# Interface substitutions in a minibinder against a DUF3850 domain-containing protein

The target is a DUF3850 domain-containing protein.

Target sequence: MTCHDLKILPQFFQAVVDGRKTFELRREDDRMFHIGDTLTLCEWRPGSGHTGRQCKVAVVYILRHADFADGIPEGYAVLSIRVVGRMAKGVRI

Starting minibinder: GYYEDEDGDLYQIATYVDKNGNLIPIGPDDEYYAEDYEDFLRNLIFLGFFFYYKEKKKWVFLSNDFIKTFKTYKELIKFLKKYAKEKYKESQ

The two are predicted to dock like this:
Amino acid sequence: MTCHDLKILPQFFQAVVDGRKTFELRREDDRMFHIGDTLTLCEWRPGSGHTGRQCKVAVVYILRHADFADGIPEGYAVLSIRVVGRMAKGVRI
Amino acid sequence: GYYEDEDGDLYQIATYVDKNGNLIPIGPDDEYYAEDYEDFLRNLIFLGFFFYYKEKKKWVFLSNDFIKTFKTYKELIKFLKKYAKEKYKESQ
Repeated sequence: MTCHDLKILPQFFQAVVDGRKTFELRREDDRMFHIGDTLTLCEWRPGSGHTGRQCKVAVVYILRHADFADGIPEGYAVLSIRVVGRMAKGVRI
Repeated sequence: GYYEDEDGDLYQIATYVDKNGNLIPIGPDDEYYAEDYEDFLRNLIFLGFFFYYKEKKKWVFLSNDFIKTFKTYKELIKFLKKYAKEKYKESQ
């Protein structure tokens, strides 16, 4: 299991947190994603930088260029993601 | 839509369909909420990721459930309007 830190714009950050967005399109230059990896999505704005909010998601499936050359550019992966749940863990106290 | 930074990372840009059928990007700092059907449609398209795939000369739309390609921008917009309308009905 590998952990990756990735920037995400605020409106998409919120959509992931709400469960409305379940995918990420990411470039695989000098790193590769694998099923079971975690992503830390760091909310970030181009002008002001990181907002301080973060969301952890698990990579549950991956499509690459070889899987769909007609729609996925070389060097990119479509990552299916699931928010790591914390409701029960966060309330245990 | 998408925005590519200097490191080559793709960022999804929020987009809505205006009255004339144009895809209008919504900046990262713009507030957005749904109060009616038109806002719901904008939110639905907002969750899509699309770009122009130069090597294949087509538009690509990514969503939670599928990837779809279109030869022209008009075909993409026509699809997005229909898709948004169908998803709105499902939310009723």

Every structure and every effect on binding described here is a computational prediction, not a measurement.

## The binder's sheet and neighbouring loops

E4D/Y53N/T69V is expected to improve binding greatly over the starting design. Binder Tyr53 lies against the target loop from Asp70 to Pro73 and hydrogen-bonds to the Ala69 backbone, whereas the smaller Asn53 simply bonds to the Asp70 backbone. Binder Val69 replaces a hydroxyl with a methyl and settles against target Phe68 and Asp70, while binder Asp4 gives up a salt bridge to target Arg27.

The binder shifts, loosening its hold on target Lys7 and Arg31 and bringing its own Tyr16, Ile26 and Gly27 onto target Gln11. No single change can be credited, and all three pass into the parent sequence, the best design so far, on which each new mutant is built.

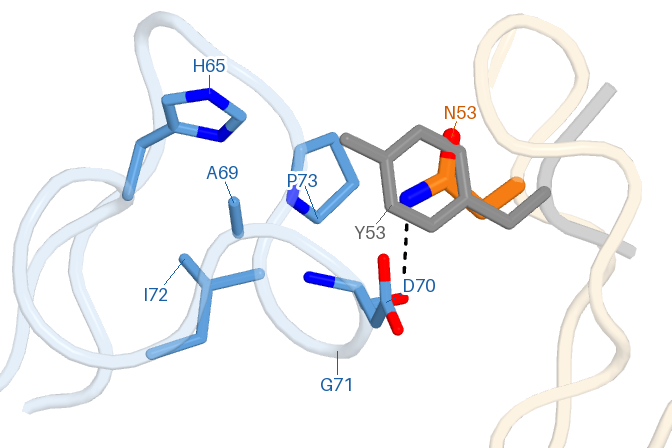
Y53N beside target Ala69 to Pro73, with the old side chain gray, the new one orange and target residues blue. Only one of the repeated predictions is pictured each time, with dashes for its possible hydrogen bonds; a bond that most other predictions lack is treated as absent in the text.

If L10P/E38V/R42M were made, binding would probably be severely compromised. The mutant cannot be placed reliably on the target. In the parent sequence, binder Leu10 rests on target Leu25 and Tyr76, and binder Glu38 pairs with target Arg53. Proline's constrained backbone and valine's lack of charge could both contribute.

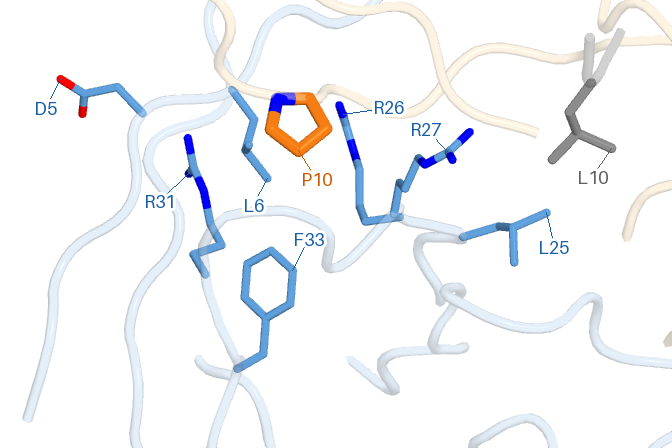
L10P laid onto the earlier pose, near target Leu25, Arg26 and Arg27.

In the presence of I67W, predicted binding appears sharply diminished, and no dependable pose emerges. Binder Ile67 fits against target Phe68 and Ile72. Since tryptophan is also hydrophobic, the likely problem is its size and shape.

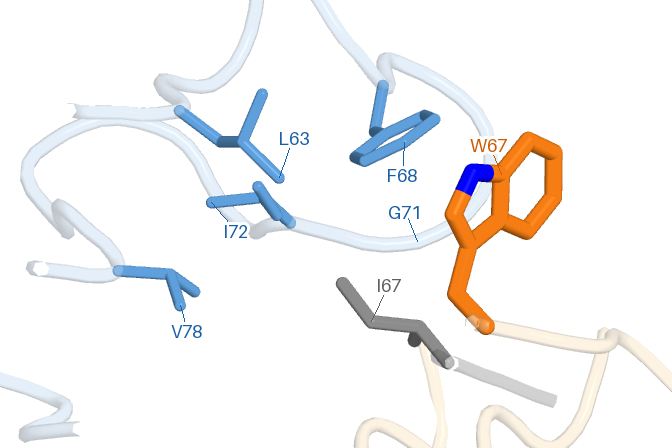
I67W among target Leu63, Phe68, Ile72 and Val78.

Set against the parent sequence, S63Y underperforms it by a wide margin in predicted binding. Binder Ser63 only grazes target Phe23, and the mutant's placement is uncertain. This loop may have no room for an aromatic ring.

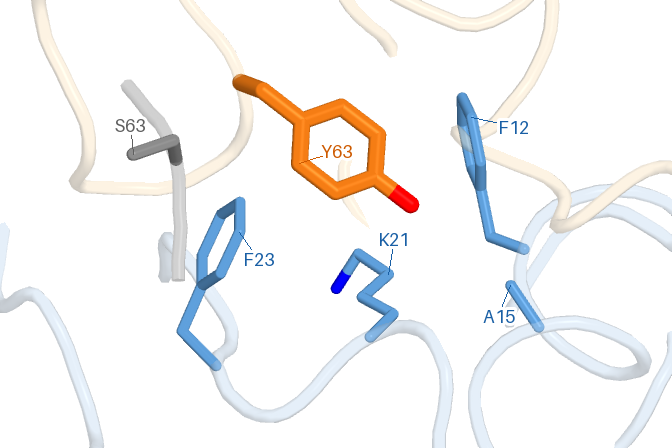
S63Y laid onto the earlier pose, near target Phe12, Lys21 and Phe23.

I read E6Y/L10I/L62I as a large loss for predicted binding. Binder Tyr6 reaches target Leu25 and Tyr76, but both new isoleucines lose Leu25, perhaps because branching nearer the backbone alters their reach. Binder Tyr16 and Ile26 also let go of target Gln11, and new packing elsewhere does not appear to compensate.

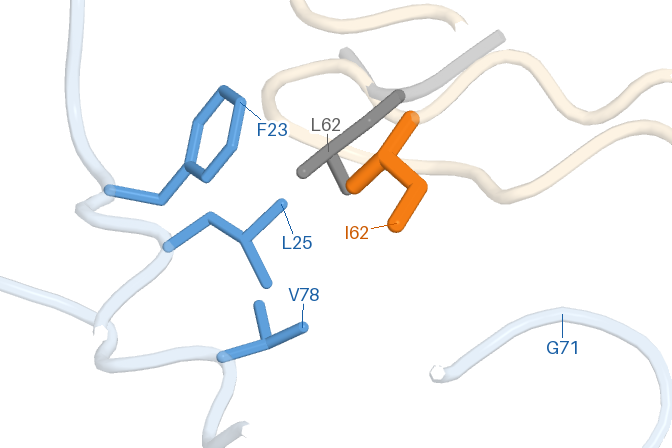
L62I beside target Phe23, Leu25 and Val78.

## The binder's helix and amino-terminal loop

P28Y/E38G/L41F is expected to leave binding about as it is. Binder Tyr28 keeps target Leu9 and adds Trp44 and Pro46, while binder Phe41 adds target Pro10. Binder Gly38, however, cannot pair with target Arg53, and binder Lys58 loses its salt bridge to target Asp70. Gains and losses may cancel, and the changes are not kept.

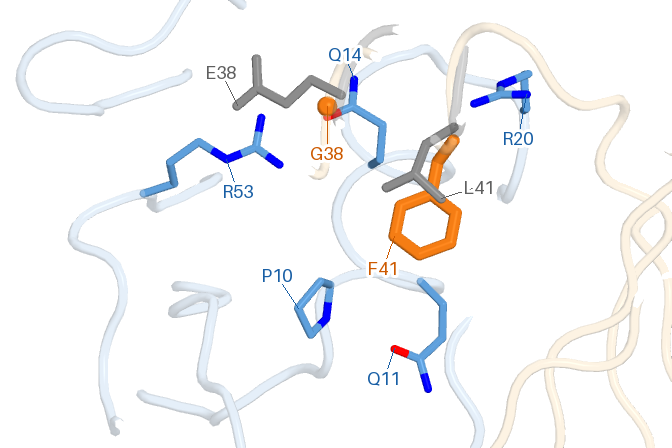
L41F and E38G near target Pro10, Gln14, Arg20 and Arg53.

With Y3T/L10I/N64S, binding would probably be much weaker, and the model settles on no clear arrangement. Binder Asn64 ordinarily hydrogen-bonds to the backbone of target Arg20 and to both backbone and side chain of Thr22. Serine is probably too short to reproduce this network, although the altered branching at binder position 10 may also matter.

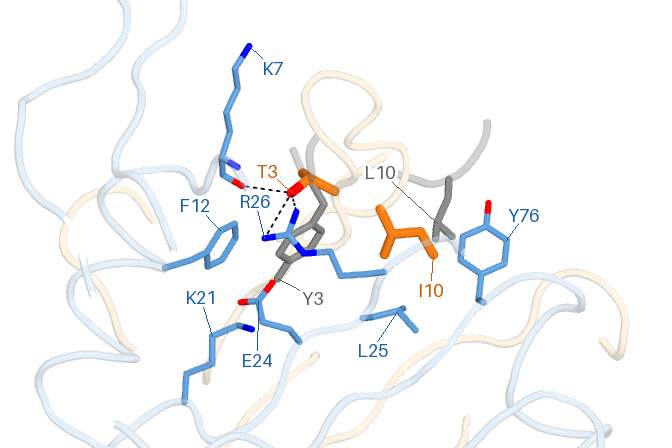
Y3T and L10I near target Lys7, Leu25 and Tyr76.

In the presence of Y37L, modelled binding appears greatly diminished. Binder Tyr37 lies against target Pro10, and the leucine mutant has no trustworthy pose. Aromatic faces stack favorably on proline rings, an interaction leucine cannot supply.

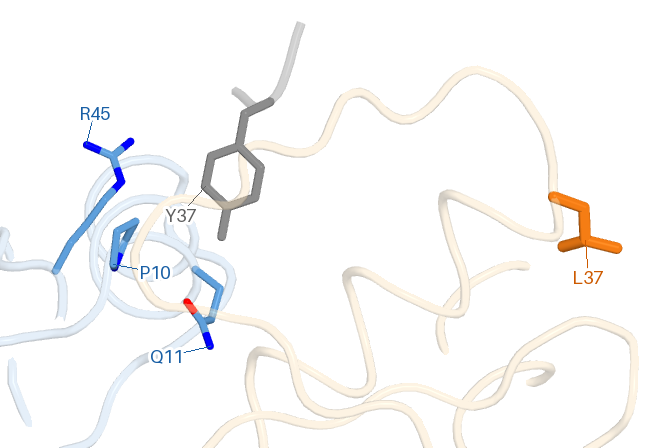
Y37L laid onto the earlier pose, beside target Pro10, Gln11 and Arg45.

Y3E/D5Q/I26T falls far short of the parent sequence in predicted binding. Binder Glu3 and Gln5 make little or no contact, and Thr26 loses the packing of isoleucine on target Gln11. That loss may outweigh a new salt bridge from binder Glu6 to target Lys7, but the three changes cannot be separated.

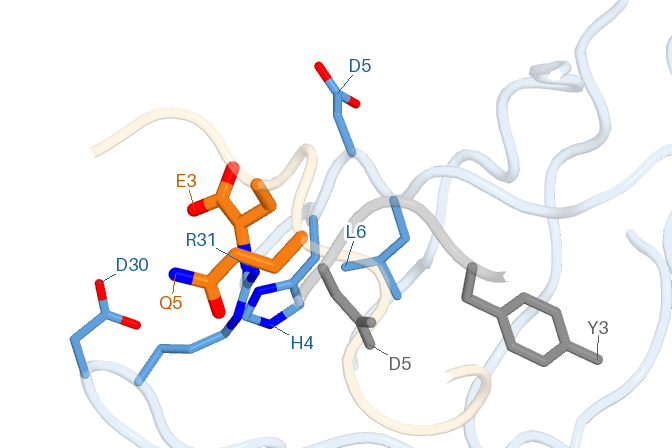
Y3E and D5Q near target His4, Asp5 and Arg31, with the old binder laid onto the new pose.

In my reading, D5L is a major setback for predicted binding. Neither side chain holds a steady contact with the target, so local interactions do not explain the result. Farther away, binder Tyr16, Glu38 and Phe46 lose their respective contacts with target Gln11, Arg53 and Ala15.

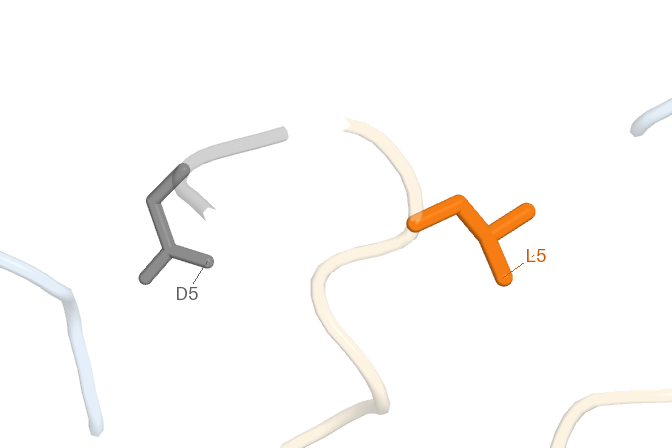
D5L with the old binder laid onto the new pose and no target residue close enough to draw.

D4I/E6Y/L10P is expected to weaken binding substantially. Binder Ile4 finds target Leu25, but binder Tyr6 and Pro10 both disengage, so the packing of the original leucine on target Tyr76 disappears. Binder Tyr16, Ile26 and Gly27 also release target Gln11, suggesting that disturbances in this loop spread across the interface.

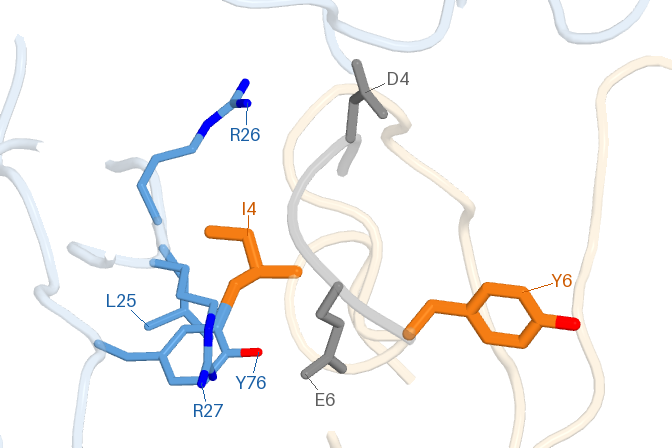
E6Y and D4I near target Leu25, Arg27 and Tyr76, with the old binder laid onto the new pose.

## The target's nonpolar patches and their rims

If A14T/E31D/F49W were made, binding would probably suffer badly. No reliable complex is obtained. Binder Ala14 and Phe49 both touch target Phe12, so enlarging them together may crowd that ring. Shortening binder Glu31 could also strain its salt bridge to target Arg45.

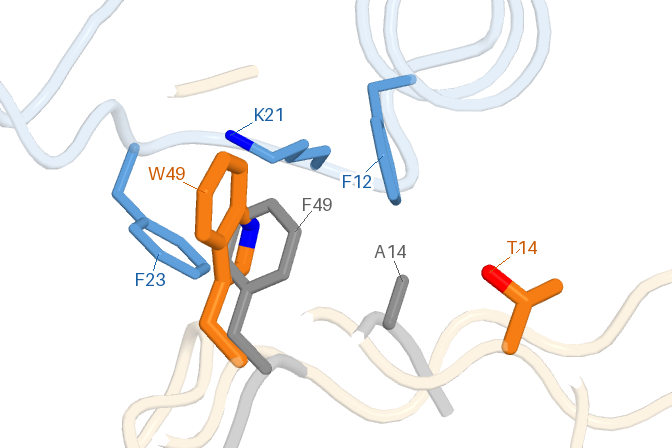
F49W and A14T beside target Phe12, Lys21 and Phe23.

With L10V/E55D/I67T present, predicted binding appears much reduced, and the pose is unresolved. Valine shortens the binder side chain that reaches target Leu25 and Tyr76, while threonine brings a hydroxyl to the nonpolar site at target Phe68 and Ile72. Either could be costly. E55D preserves a negative charge that, in the parent sequence, lies near target Glu74.

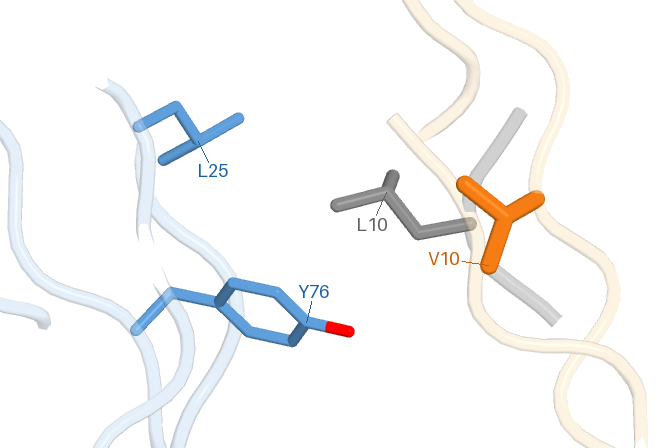
L10V laid onto the earlier pose, beside target Leu25 and Tyr76.

Compared with the parent sequence, K56M performs far worse in predicted binding. Binder Lys56 leans on target Ala69, whereas methionine finds no lasting partner. The binder shifts, and its Lys58 parts from target Asp70. A positive charge may suit this acidic target loop better than a neutral chain of similar length.

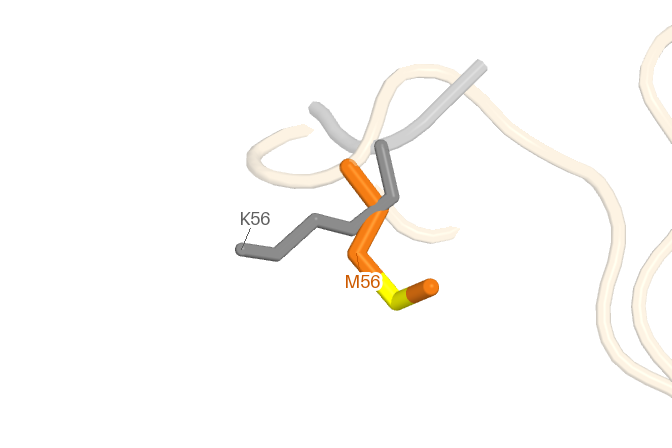
K56M with the old binder laid onto the new pose and no target residue within drawing range.

I take Y37V to be a large loss for predicted binding. Like leucine, valine removes the binder ring that covers target Pro10 and leaves the complex poorly defined. Together, the two mutants suggest that an aliphatic side chain is not enough here.

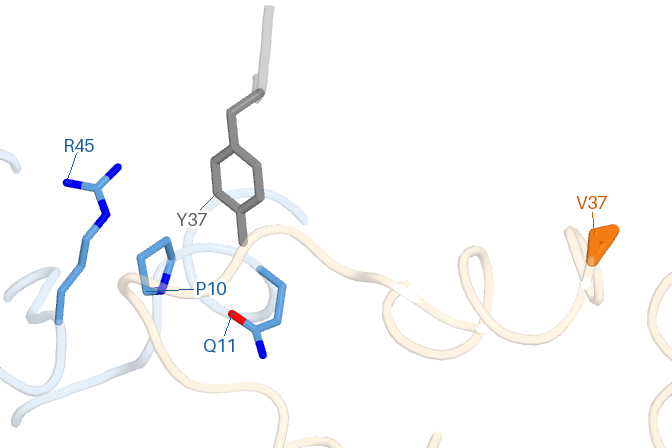
Y37V laid onto the earlier pose, beside target Pro10, Gln11 and Arg45.

F49T is expected to improve binding. Binder Thr49 retains target Phe12 and Phe23 but no longer reaches Lys21. New hydrogen bonds join the backbones of binder Gly8 and Leu10 to target Arg27 and Tyr76, respectively, and binder Gln12 to the backbone of target Leu25, although binder Leu41 leaves target Gln11.

A smaller side chain plausibly lets the binder's amino-terminal loop settle closer, which would also fit the poor result of the mutant containing F49W. The change joins the parent sequence.

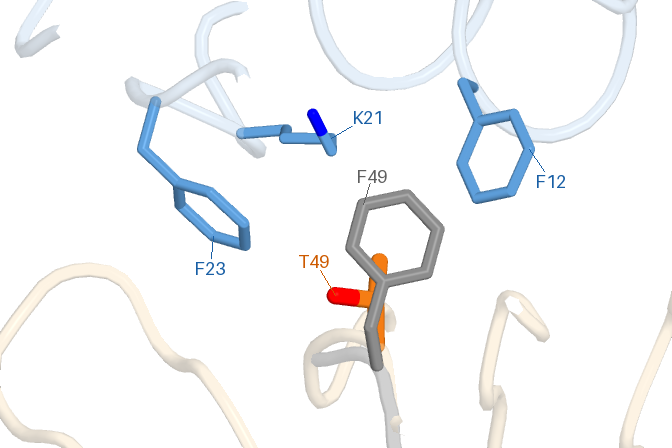
F49T beside target Phe12, Lys21 and Phe23.

## Backbone contacts and adjacent side chains

If I26F were made, binding would probably be almost untouched. Either binder residue lies against target Gln11 and hydrogen-bonds to it through the main chain, so the ring seems to add little. Binder Tyr37 gains a hydrogen bond to target Glu43 as binder Gly8 loses one to target Arg27. The parent sequence keeps isoleucine.

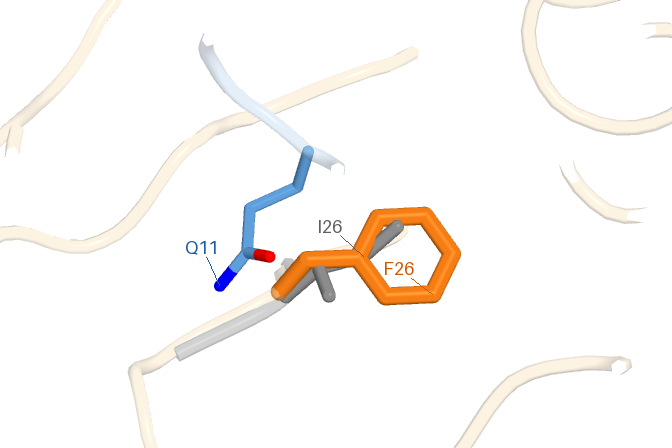
I26F beside target Gln11.

In the presence of E38D/F46Q/L62Y, computed binding appears strongly diminished. The shorter binder Asp38 loses target Gln14 and Arg53, and the polar binder Gln46 abandons target Ala15, Arg20 and Lys21. Binder Tyr62 adds packing on target Val78 and a hydrogen bond to the Gly71 backbone, but the pose shifts and binder Gly8 and Leu10 lose their bonds to target Tyr76. Any of the three changes could be responsible.

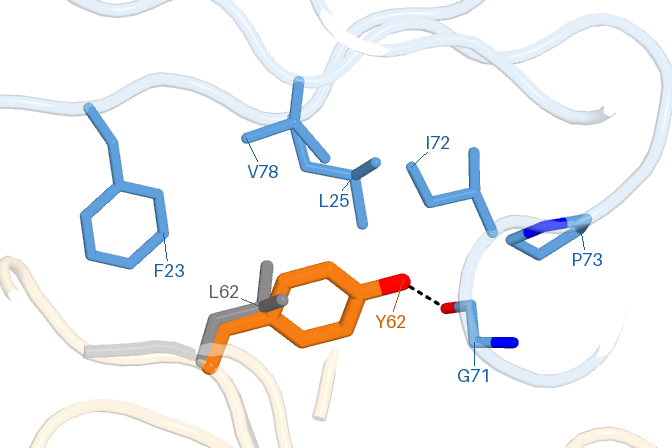
L62Y among target Phe23, Leu25, Gly71 and Val78.

Set against the parent sequence, G8D roughly matches it in predicted binding. The backbone bonds from binder Gly8 to target Arg27 and Tyr76 disappear, while binder Tyr2 meets target His50. Those bonds seem dispensable or replaceable, and the change is not adopted.

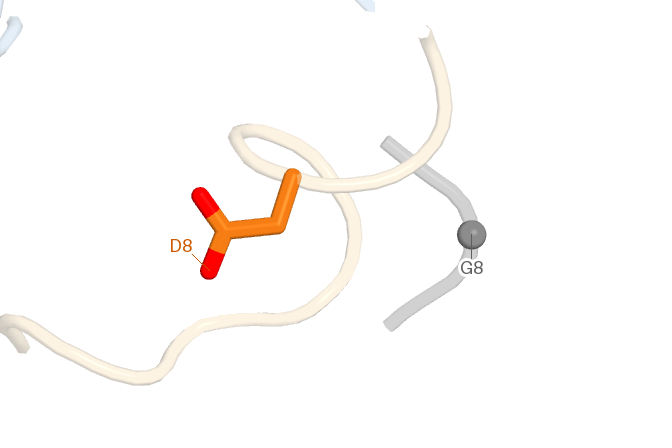
G8D with the old binder laid onto the new pose and no target residue near enough to show.

## The interface as a whole

The best design overall carries E4D/F49T/Y53N/T69V. It is predicted to bind far better than the starting minibinder, and its interface is modelled with confidence.

Final sequence: GYYDDEDGDLYQIATYVDKNGNLIPIGPDDEYYAEDYEDFLRNLIFLGTFFYNKEKKKWVFLSNDFIKVFKTYKELIKFLKKYAKEKYKESQ

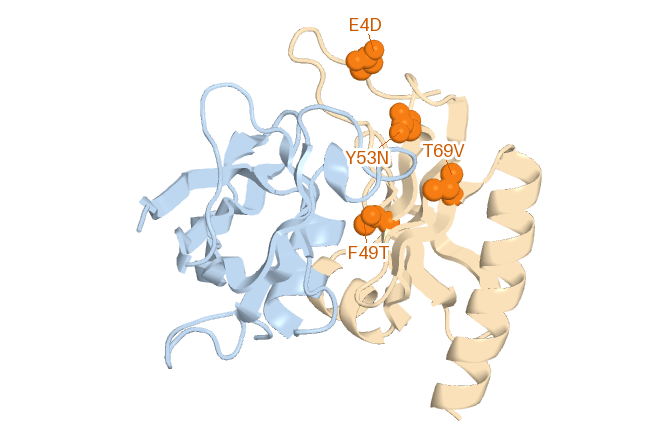
The final complex, with the target pale blue, the binder pale orange and side chains that differ from the start as orange spheres.

The predictions favor moderately sized side chains against the target's hydrophobic surface. Binder Thr49 meets target Phe12 and Phe23, binder Leu62 meets target Phe23 and Leu25, and binder Leu10 spans target Leu25, Pro73 and Tyr76. Binder Ile67 and Val69 cover target Phe68, with binder Asn53 bonding to the backbone of target Asp70. Single changes support the choices at positions 49 and 67, whereas the evidence for the others comes from combined changes.

The favored binder also keeps an aromatic Tyr37 on target Pro10 and a positive Lys56 beside the acidic target loop. Its Phe46 rests on target Ala15, Arg20 and Lys21, its Asn64 bonds to target Arg20 and Thr22, and its Tyr16, Ile26 and Gly27 hold target Gln11. Binder position 26 tolerates phenylalanine, and position 8 aspartate.

The predictions argue against large rings at binder positions 63 and 67, aliphatic replacements for Tyr37, and hydrophobic replacements for Lys56 or Asp5, even though the latter makes no steady contact with the target. With less certainty, they also discourage shortening or reshaping binder Leu10.